Nanobody mutations against a bacterial DUF523 domain-containing protein

The binder covers a surface of the DUF523 domain-containing protein that is built mostly from loops, with a few strand residues alongside. Charged side chains lie there among prolines, a leucine and a tyrosine. All structures and binding effects described here are inferred by computation, not observed in experiments.

Target sequence: MALPPILVSACLVGLCSRYDGVCRPSTVCLDALRGLAWVPCCPEQLGGLPTPRLAADIDGGDGEAVLAGAARIIAKDGADVTASFLRGAEECGKIAAMLGARRAFLKARSPSCAVTGVIGVTAALLRRQGLTLDEF

Starting nanobody: QVQLQESGGGLVQAGGSLRLSCAASGSFFDGYPLGWYRQAPGKEREFVAAIFYNDYTKYADSVKGRFTISRDNAKNTVYLQMNSLKPEDTAVYYCAVLGDPDDDEDYWGQGTQVTVSS

Numbering runs sequentially along each chain, without an antibody scheme. At the start, the nanobody's CDR2 lies against target P52, R53 and L54, CDR3 reaches target Y19, K76 and R109, and framework residues Y37 and F47 add support. Every mutation is in the binder, and each round is compared with the reference, the best design so far.

Round 1. Computed against the reference, G99D in CDR3 is negative for binding. The glycine hydrogen-bonds through its backbone to target Y19, while the aspartate variant has no reliable placement on the target. This part of the loop may not accommodate a larger, charged side chain.

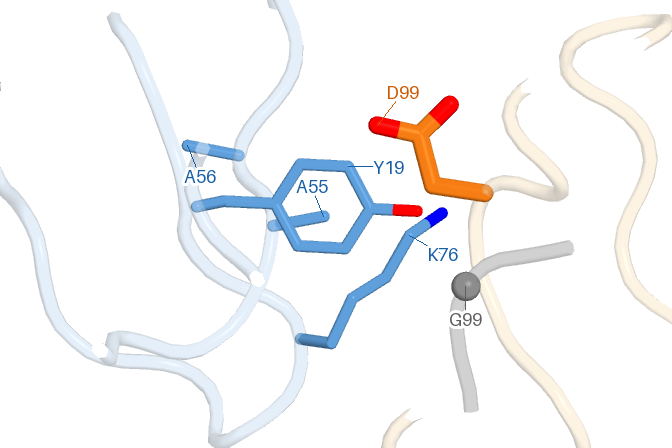
G99D near target Y19, A55, A56 and K76, with the old side chain gray, the new one orange and target residues blue. Here and below, any dashes link polar atoms that lie close in one sampled model; the text counts only contacts that most of the models share.

Round 2. With G31E and Y32V in CDR1, F52I in CDR2 and D103G in CDR3, predicted affinity decreases. Binder F52 packs against target P52, R53 and L54, whereas the other three original residues only graze the surface. The variant cannot be placed with confidence. Losing the aromatic ring is a plausible cause, but the four mutations cannot be separated.

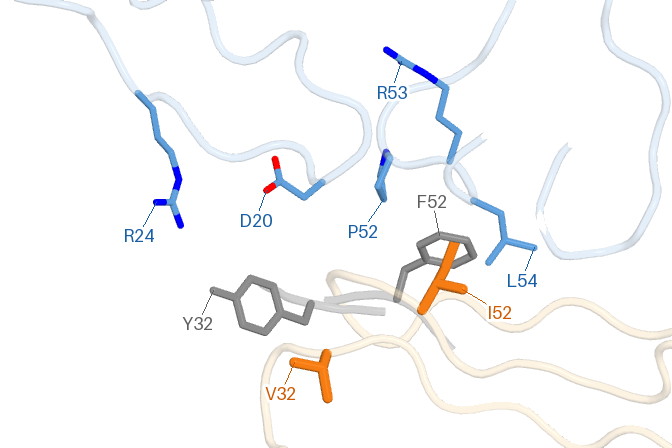
F52I and Y32V with target D20, R24, P52, R53 and L54.

Round 3. The short version for P101R in CDR3 is likely better binding. The proline hardly reaches target Y19. The arginine forms a salt bridge with target D57, lies against R109 and V118, and hydrogen-bonds to the V118 backbone. Binder D102 also gains a salt bridge with target R109. A long, positive side chain seems to reach partners that proline cannot. P101R enters the reference.

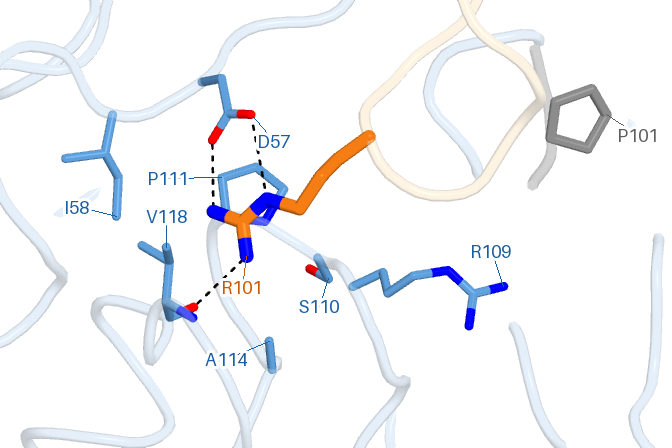
P101R with target D57, R109 and V118, the old binder superimposed on the new pose.

Round 4. Predicted binding places Y53L in CDR2 above the reference. The tyrosine rests on target D20 and G21, while the leucine only brushes V22. The contacts do not explain the gain. Y53L is carried forward.

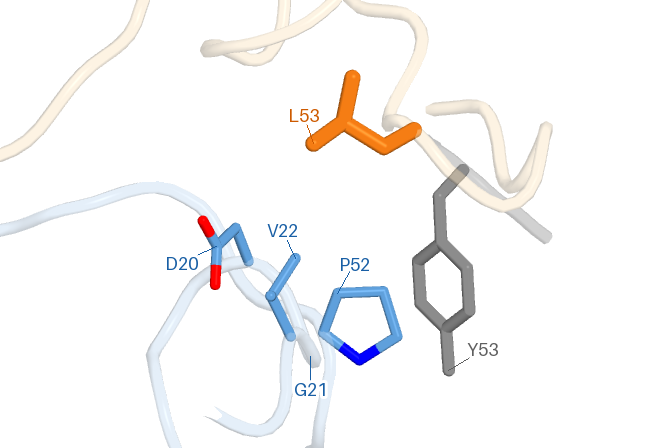
Y53L with target D20, G21, V22 and P52.

Round 5. D102E in CDR3 computes as roughly flat for binding. The aspartate pairs with target R109, and the longer glutamate forms salt bridges with R18, K107 and R109. Either acid appears to suit this basic patch, and the extra pairings bring no clear benefit. The reference keeps D102.

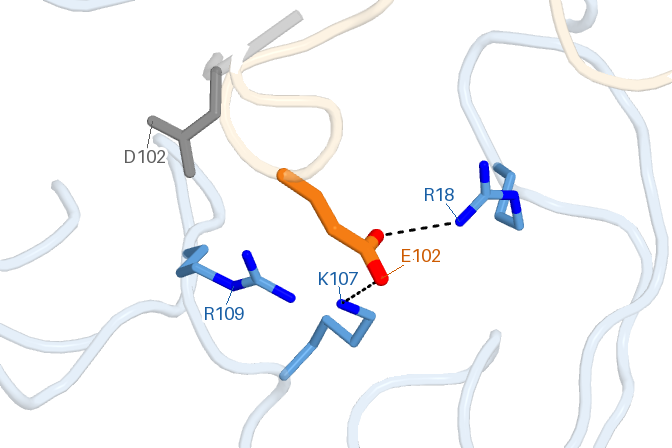
D102E with target R18, K107 and R109, the old binder superimposed on the new pose.

Round 6. With D100M in CDR3, affinity will probably fall sharply. The aspartate sits against target Y19 and hydrogen-bonds to it through the backbone. With methionine, no dependable pose emerges. A short, polar side chain may be needed to hold the loop in shape. The mutation is dropped.

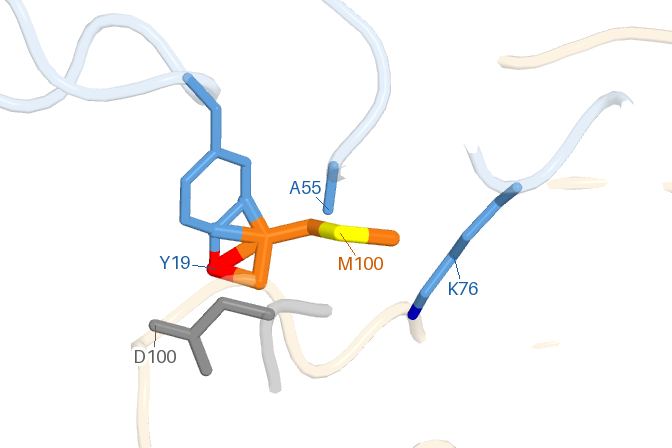
D100M with target Y19, A55 and K76.

Round 7. For Y56N in CDR2, the short version is likely worse binding. The tyrosine packs against target P52, and the asparagine makes only glancing contact. A polar amide is probably a poor partner for the nonpolar proline ring. Binder Y56 stays.

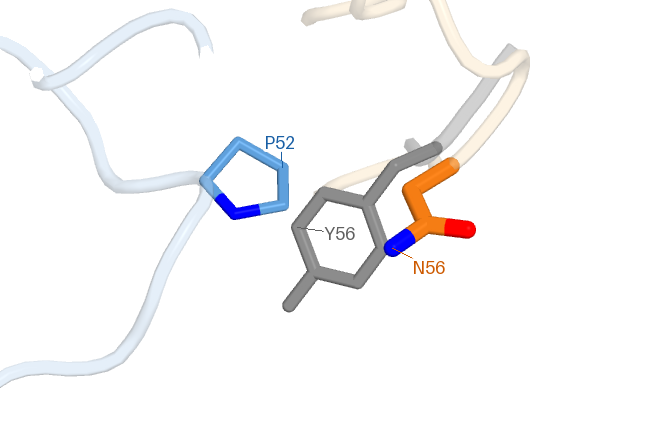
Y56N beside target P52.

Round 8. The prediction puts A50M in CDR2 far below the reference. The alanine lightly touches target L54, and the methionine variant has no convincing pose. The light contact may mark a tight space where added bulk pushes the partners apart. Binder A50 stays.

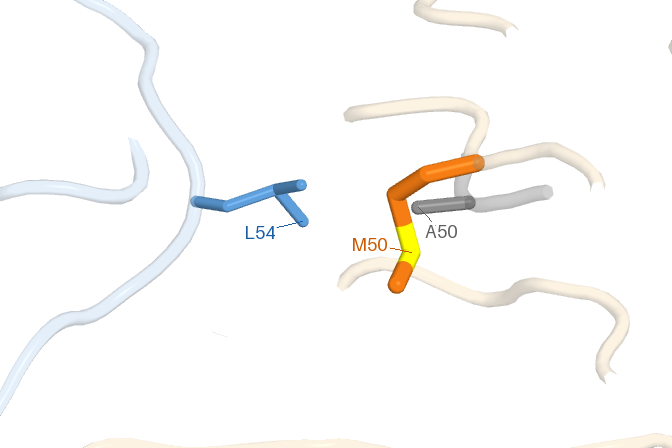
A50M beside target L54.

Round 9. Computed against the reference, K58Y in CDR2 is positive for binding. In the reference, the lysine lies against target L54. The tyrosine covers both R53 and L54 and hydrogen-bonds to the backbone of target P52, so ring and hydroxyl both seem useful. Elsewhere, binder F52 gains contact with target Y19, and binder D102 and D103 pair with target R18. K58Y joins the reference.

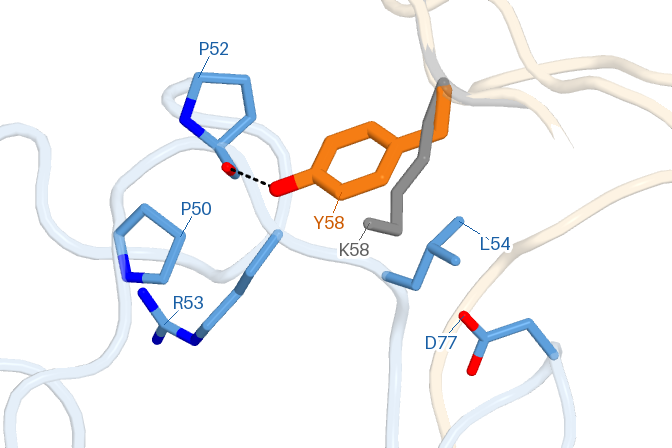
K58Y with target P52, R53, L54 and D77.

Round 10. With F52L in CDR2, expected affinity drops steeply. The phenylalanine spans target Y19, D20, P52, R53 and L54, while leucine retains only P52 and R53. Binder Y37 loses its hydrogen bond to the target K76 backbone, and binder F47 and Y56 lose their packing on target L54 and P52. The broad ring appears to bridge two target loops and seat its neighbours. Binder F52 stays.

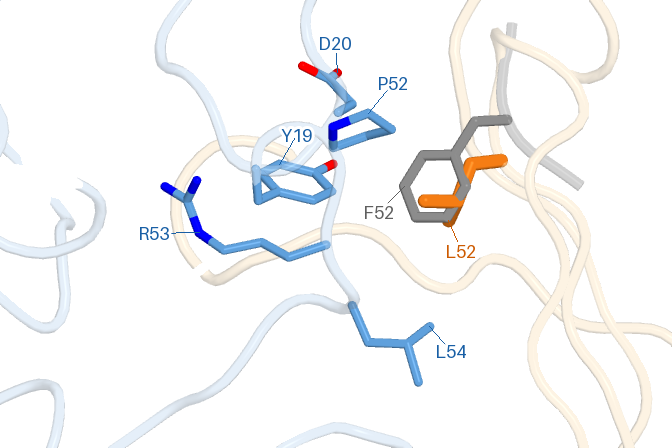
F52L with target Y19, D20, P52, R53 and L54.

Round 11. G31R in CDR1, Y56A in CDR2, and G99A and D102E in CDR3 together give likely better binding. Binder R31 packs against target R24 despite their like charges. Binder A56 maintains contact with target P52, suggesting that a small nonpolar group suffices, and binder A99 preserves the backbone hydrogen bond that glycine now makes to target K76. Binder E102 keeps the salt bridge to target R18 and trades those to K107 and R109 for backbone hydrogen bonds with R109. Binder D100 also gains contact with target A55. No single mutation can take the credit, and D102E alone was flat on an earlier reference. All four are carried forward.

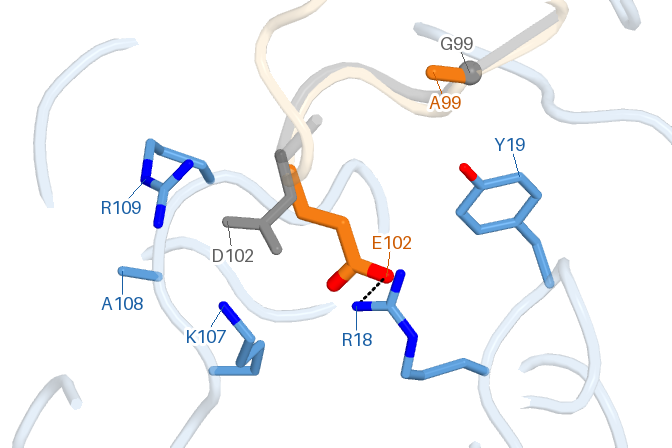
D102E and G99A with target R18, Y19, K107 and R109.

Round 12. D103E in CDR3 is predicted to sit about level with the reference. Both acids pair with target R18 and lie near the like-charged D20. The glutamate gives up a hydrogen bond and packing with target Y19, while binder E102 gains a salt bridge to target K107. These changes may offset each other. The reference keeps D103.

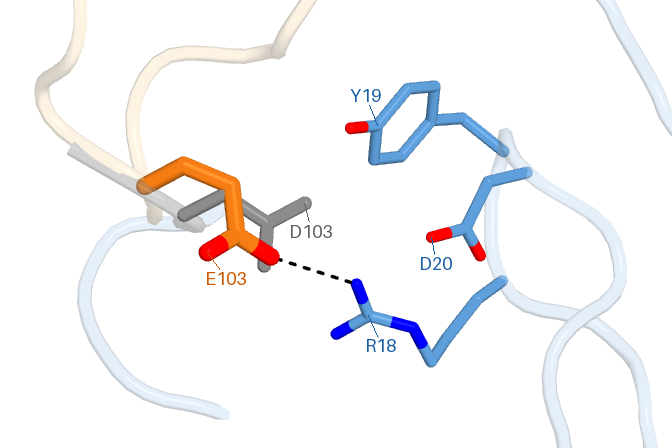
D103E with target R18, Y19 and D20.

Round 13. P33T in CDR1, F52H in CDR2, and L98I and D100A in CDR3 compute as strongly negative for binding. The threonine loosens the proline's contact with target Y19 and D20. The histidine hydrogen-bonds to the target R53 backbone but misses L54, while the isoleucine still meets target K76. The alanine loses the backbone hydrogen bond to target Y19 and the contact with A55. Binder E102 also loses its backbone-to-backbone bond with target R109, although binder D106 gains a salt bridge to K76. Weaker contact around target Y19 may contribute, but no one cause is isolated. None is kept.

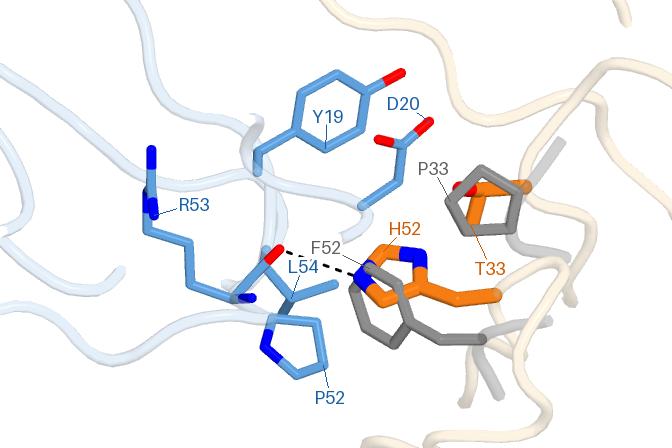
F52H and P33T with target Y19, D20, P52, R53 and L54.

Round 14. With L53I in CDR2 and L98A, A99F and E102L in CDR3, affinity will probably decrease greatly. In the reference, binder L98 and A99 engage target K76, binder E102 holds R18 and R109, and binder L53 skims V22. The variant's placement is uncertain. Bulk at binder position 99 and the loss of the acid at 102 are both possible causes. The reference stands.

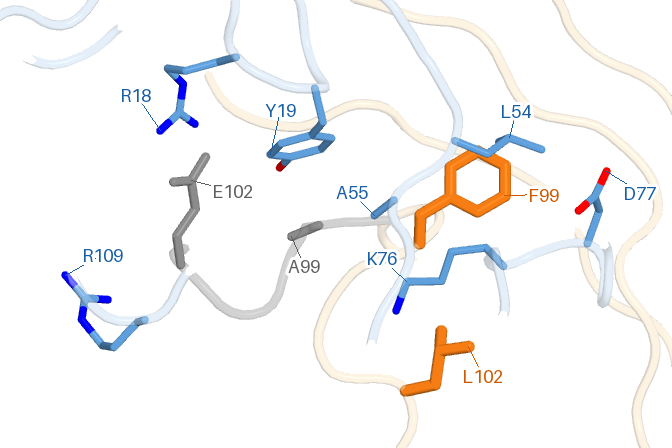
E102L and A99F with target R18, Y19, K76 and R109, the variant superimposed on the earlier design's pose.

Round 15. F52L, now made on the updated reference, gives likely worse binding, though by less than in round 10. Leucine again loses target Y19, D20 and L54. Binder F47 and A56 lose their packing on target L54 and P52, and binder Y58 loses its hydrogen bond to the P52 backbone. A new salt bridge from binder R31 to target D20 does not make up the difference. Binder F52 stays.

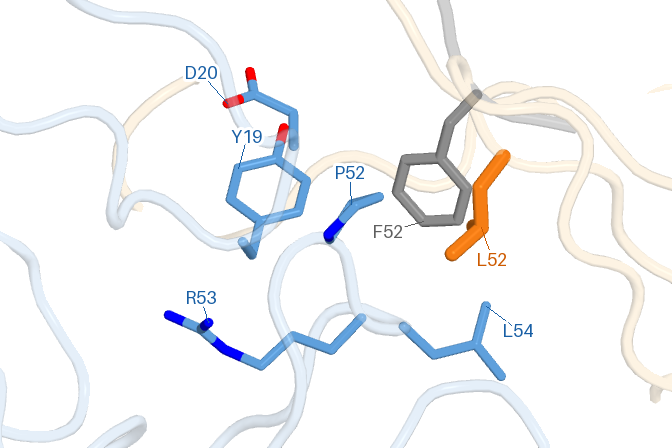
F52L on the updated reference, with target Y19, D20, P52, R53 and L54.

Round 16. The prediction places Y58K in CDR2, combined with A99S, E102D and D103E in CDR3, below the reference. The lysine pairs with target D77 but lacks the tyrosine's contacts with P52 and R53. The serine preserves the backbone bond to target K76. Neither acid holds a stable contact, and binder F52 slips off target D20. Undoing the favorable K58Y plausibly accounts for part of the loss. None is kept.

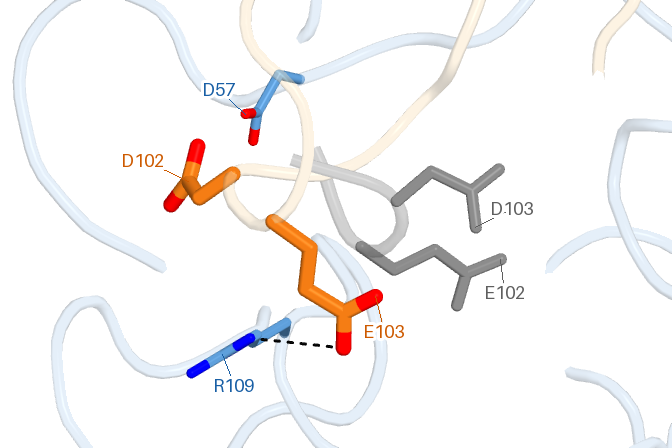
E102D and D103E with target D57 and R109, the old binder superimposed on the new pose.

Round 17. Computed against the reference, D100L in CDR3 is strongly negative for binding. Leucine retains the aspartate's contacts with target Y19 and A55 and adds P111. However, binder P33 leaves target Y19, binder R101 loses its hydrogen bond to the V118 backbone, and binder E102 loses its backbone-to-backbone bond with R109. As with methionine, a hydrophobic replacement may unsettle the loop. Binder D100 stays.

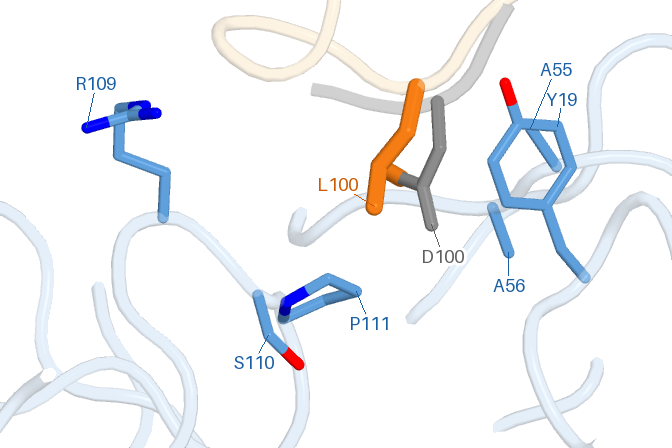
D100L with target Y19, A55, R109 and P111.

Round 18. With Y58P in CDR2, predicted affinity decreases. Proline still meets target L54 but loses the packing on R53 and the hydrogen bond to the P52 backbone, probably because it lacks tyrosine's reach and hydroxyl. Binder Y58 stays.

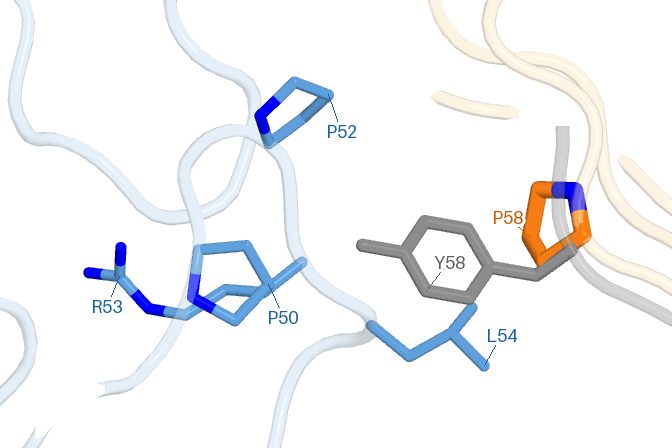
Y58P with target P50, P52, R53 and L54.

The best design is the one from round 11, carrying G31R, Y53L, Y56A, K58Y, G99A, P101R and D102E. Its interface is modelled with confidence, and its predicted binding is far better than that of the starting nanobody.

Final nanobody: QVQLQESGGGLVQAGGSLRLSCAASGSFFDRYPLGWYRQAPGKEREFVAAIFLNDATYYADSVKGRFTISRDNAKNTVYLQMNSLKPEDTAVYYCAVLADREDDEDYWGQGTQVTVSS

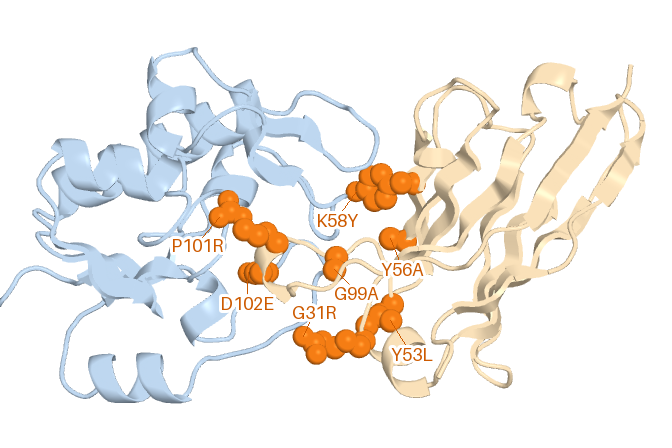
The final complex, with the target pale blue, the binder pale orange and side chains that differ from the start as orange spheres.

Against this target, the predictions favor aromatic packing over its P52, R53 and L54. Binder F52 bridges that stretch to target Y19 and D20, while binder Y58 adds a ring and a hydrogen bond to the target backbone. In CDR3, they favor aspartate at binder position 100 against target Y19, and arginine at 101 reaching target D57 and V118. Acids at binder positions 102 and 103 complement the basic patch around target R18 and R109, with little to choose between aspartate and glutamate when swapped singly.

Around these anchors, the predictions favor small residues at binder positions 50 and 99, a nonpolar contact at 56, and leucine over tyrosine at 53. They argue against shrinking the ring at 52, replacing the tyrosine at 58, or putting a bulky hydrophobic residue at 100, even one that adds a contact of its own.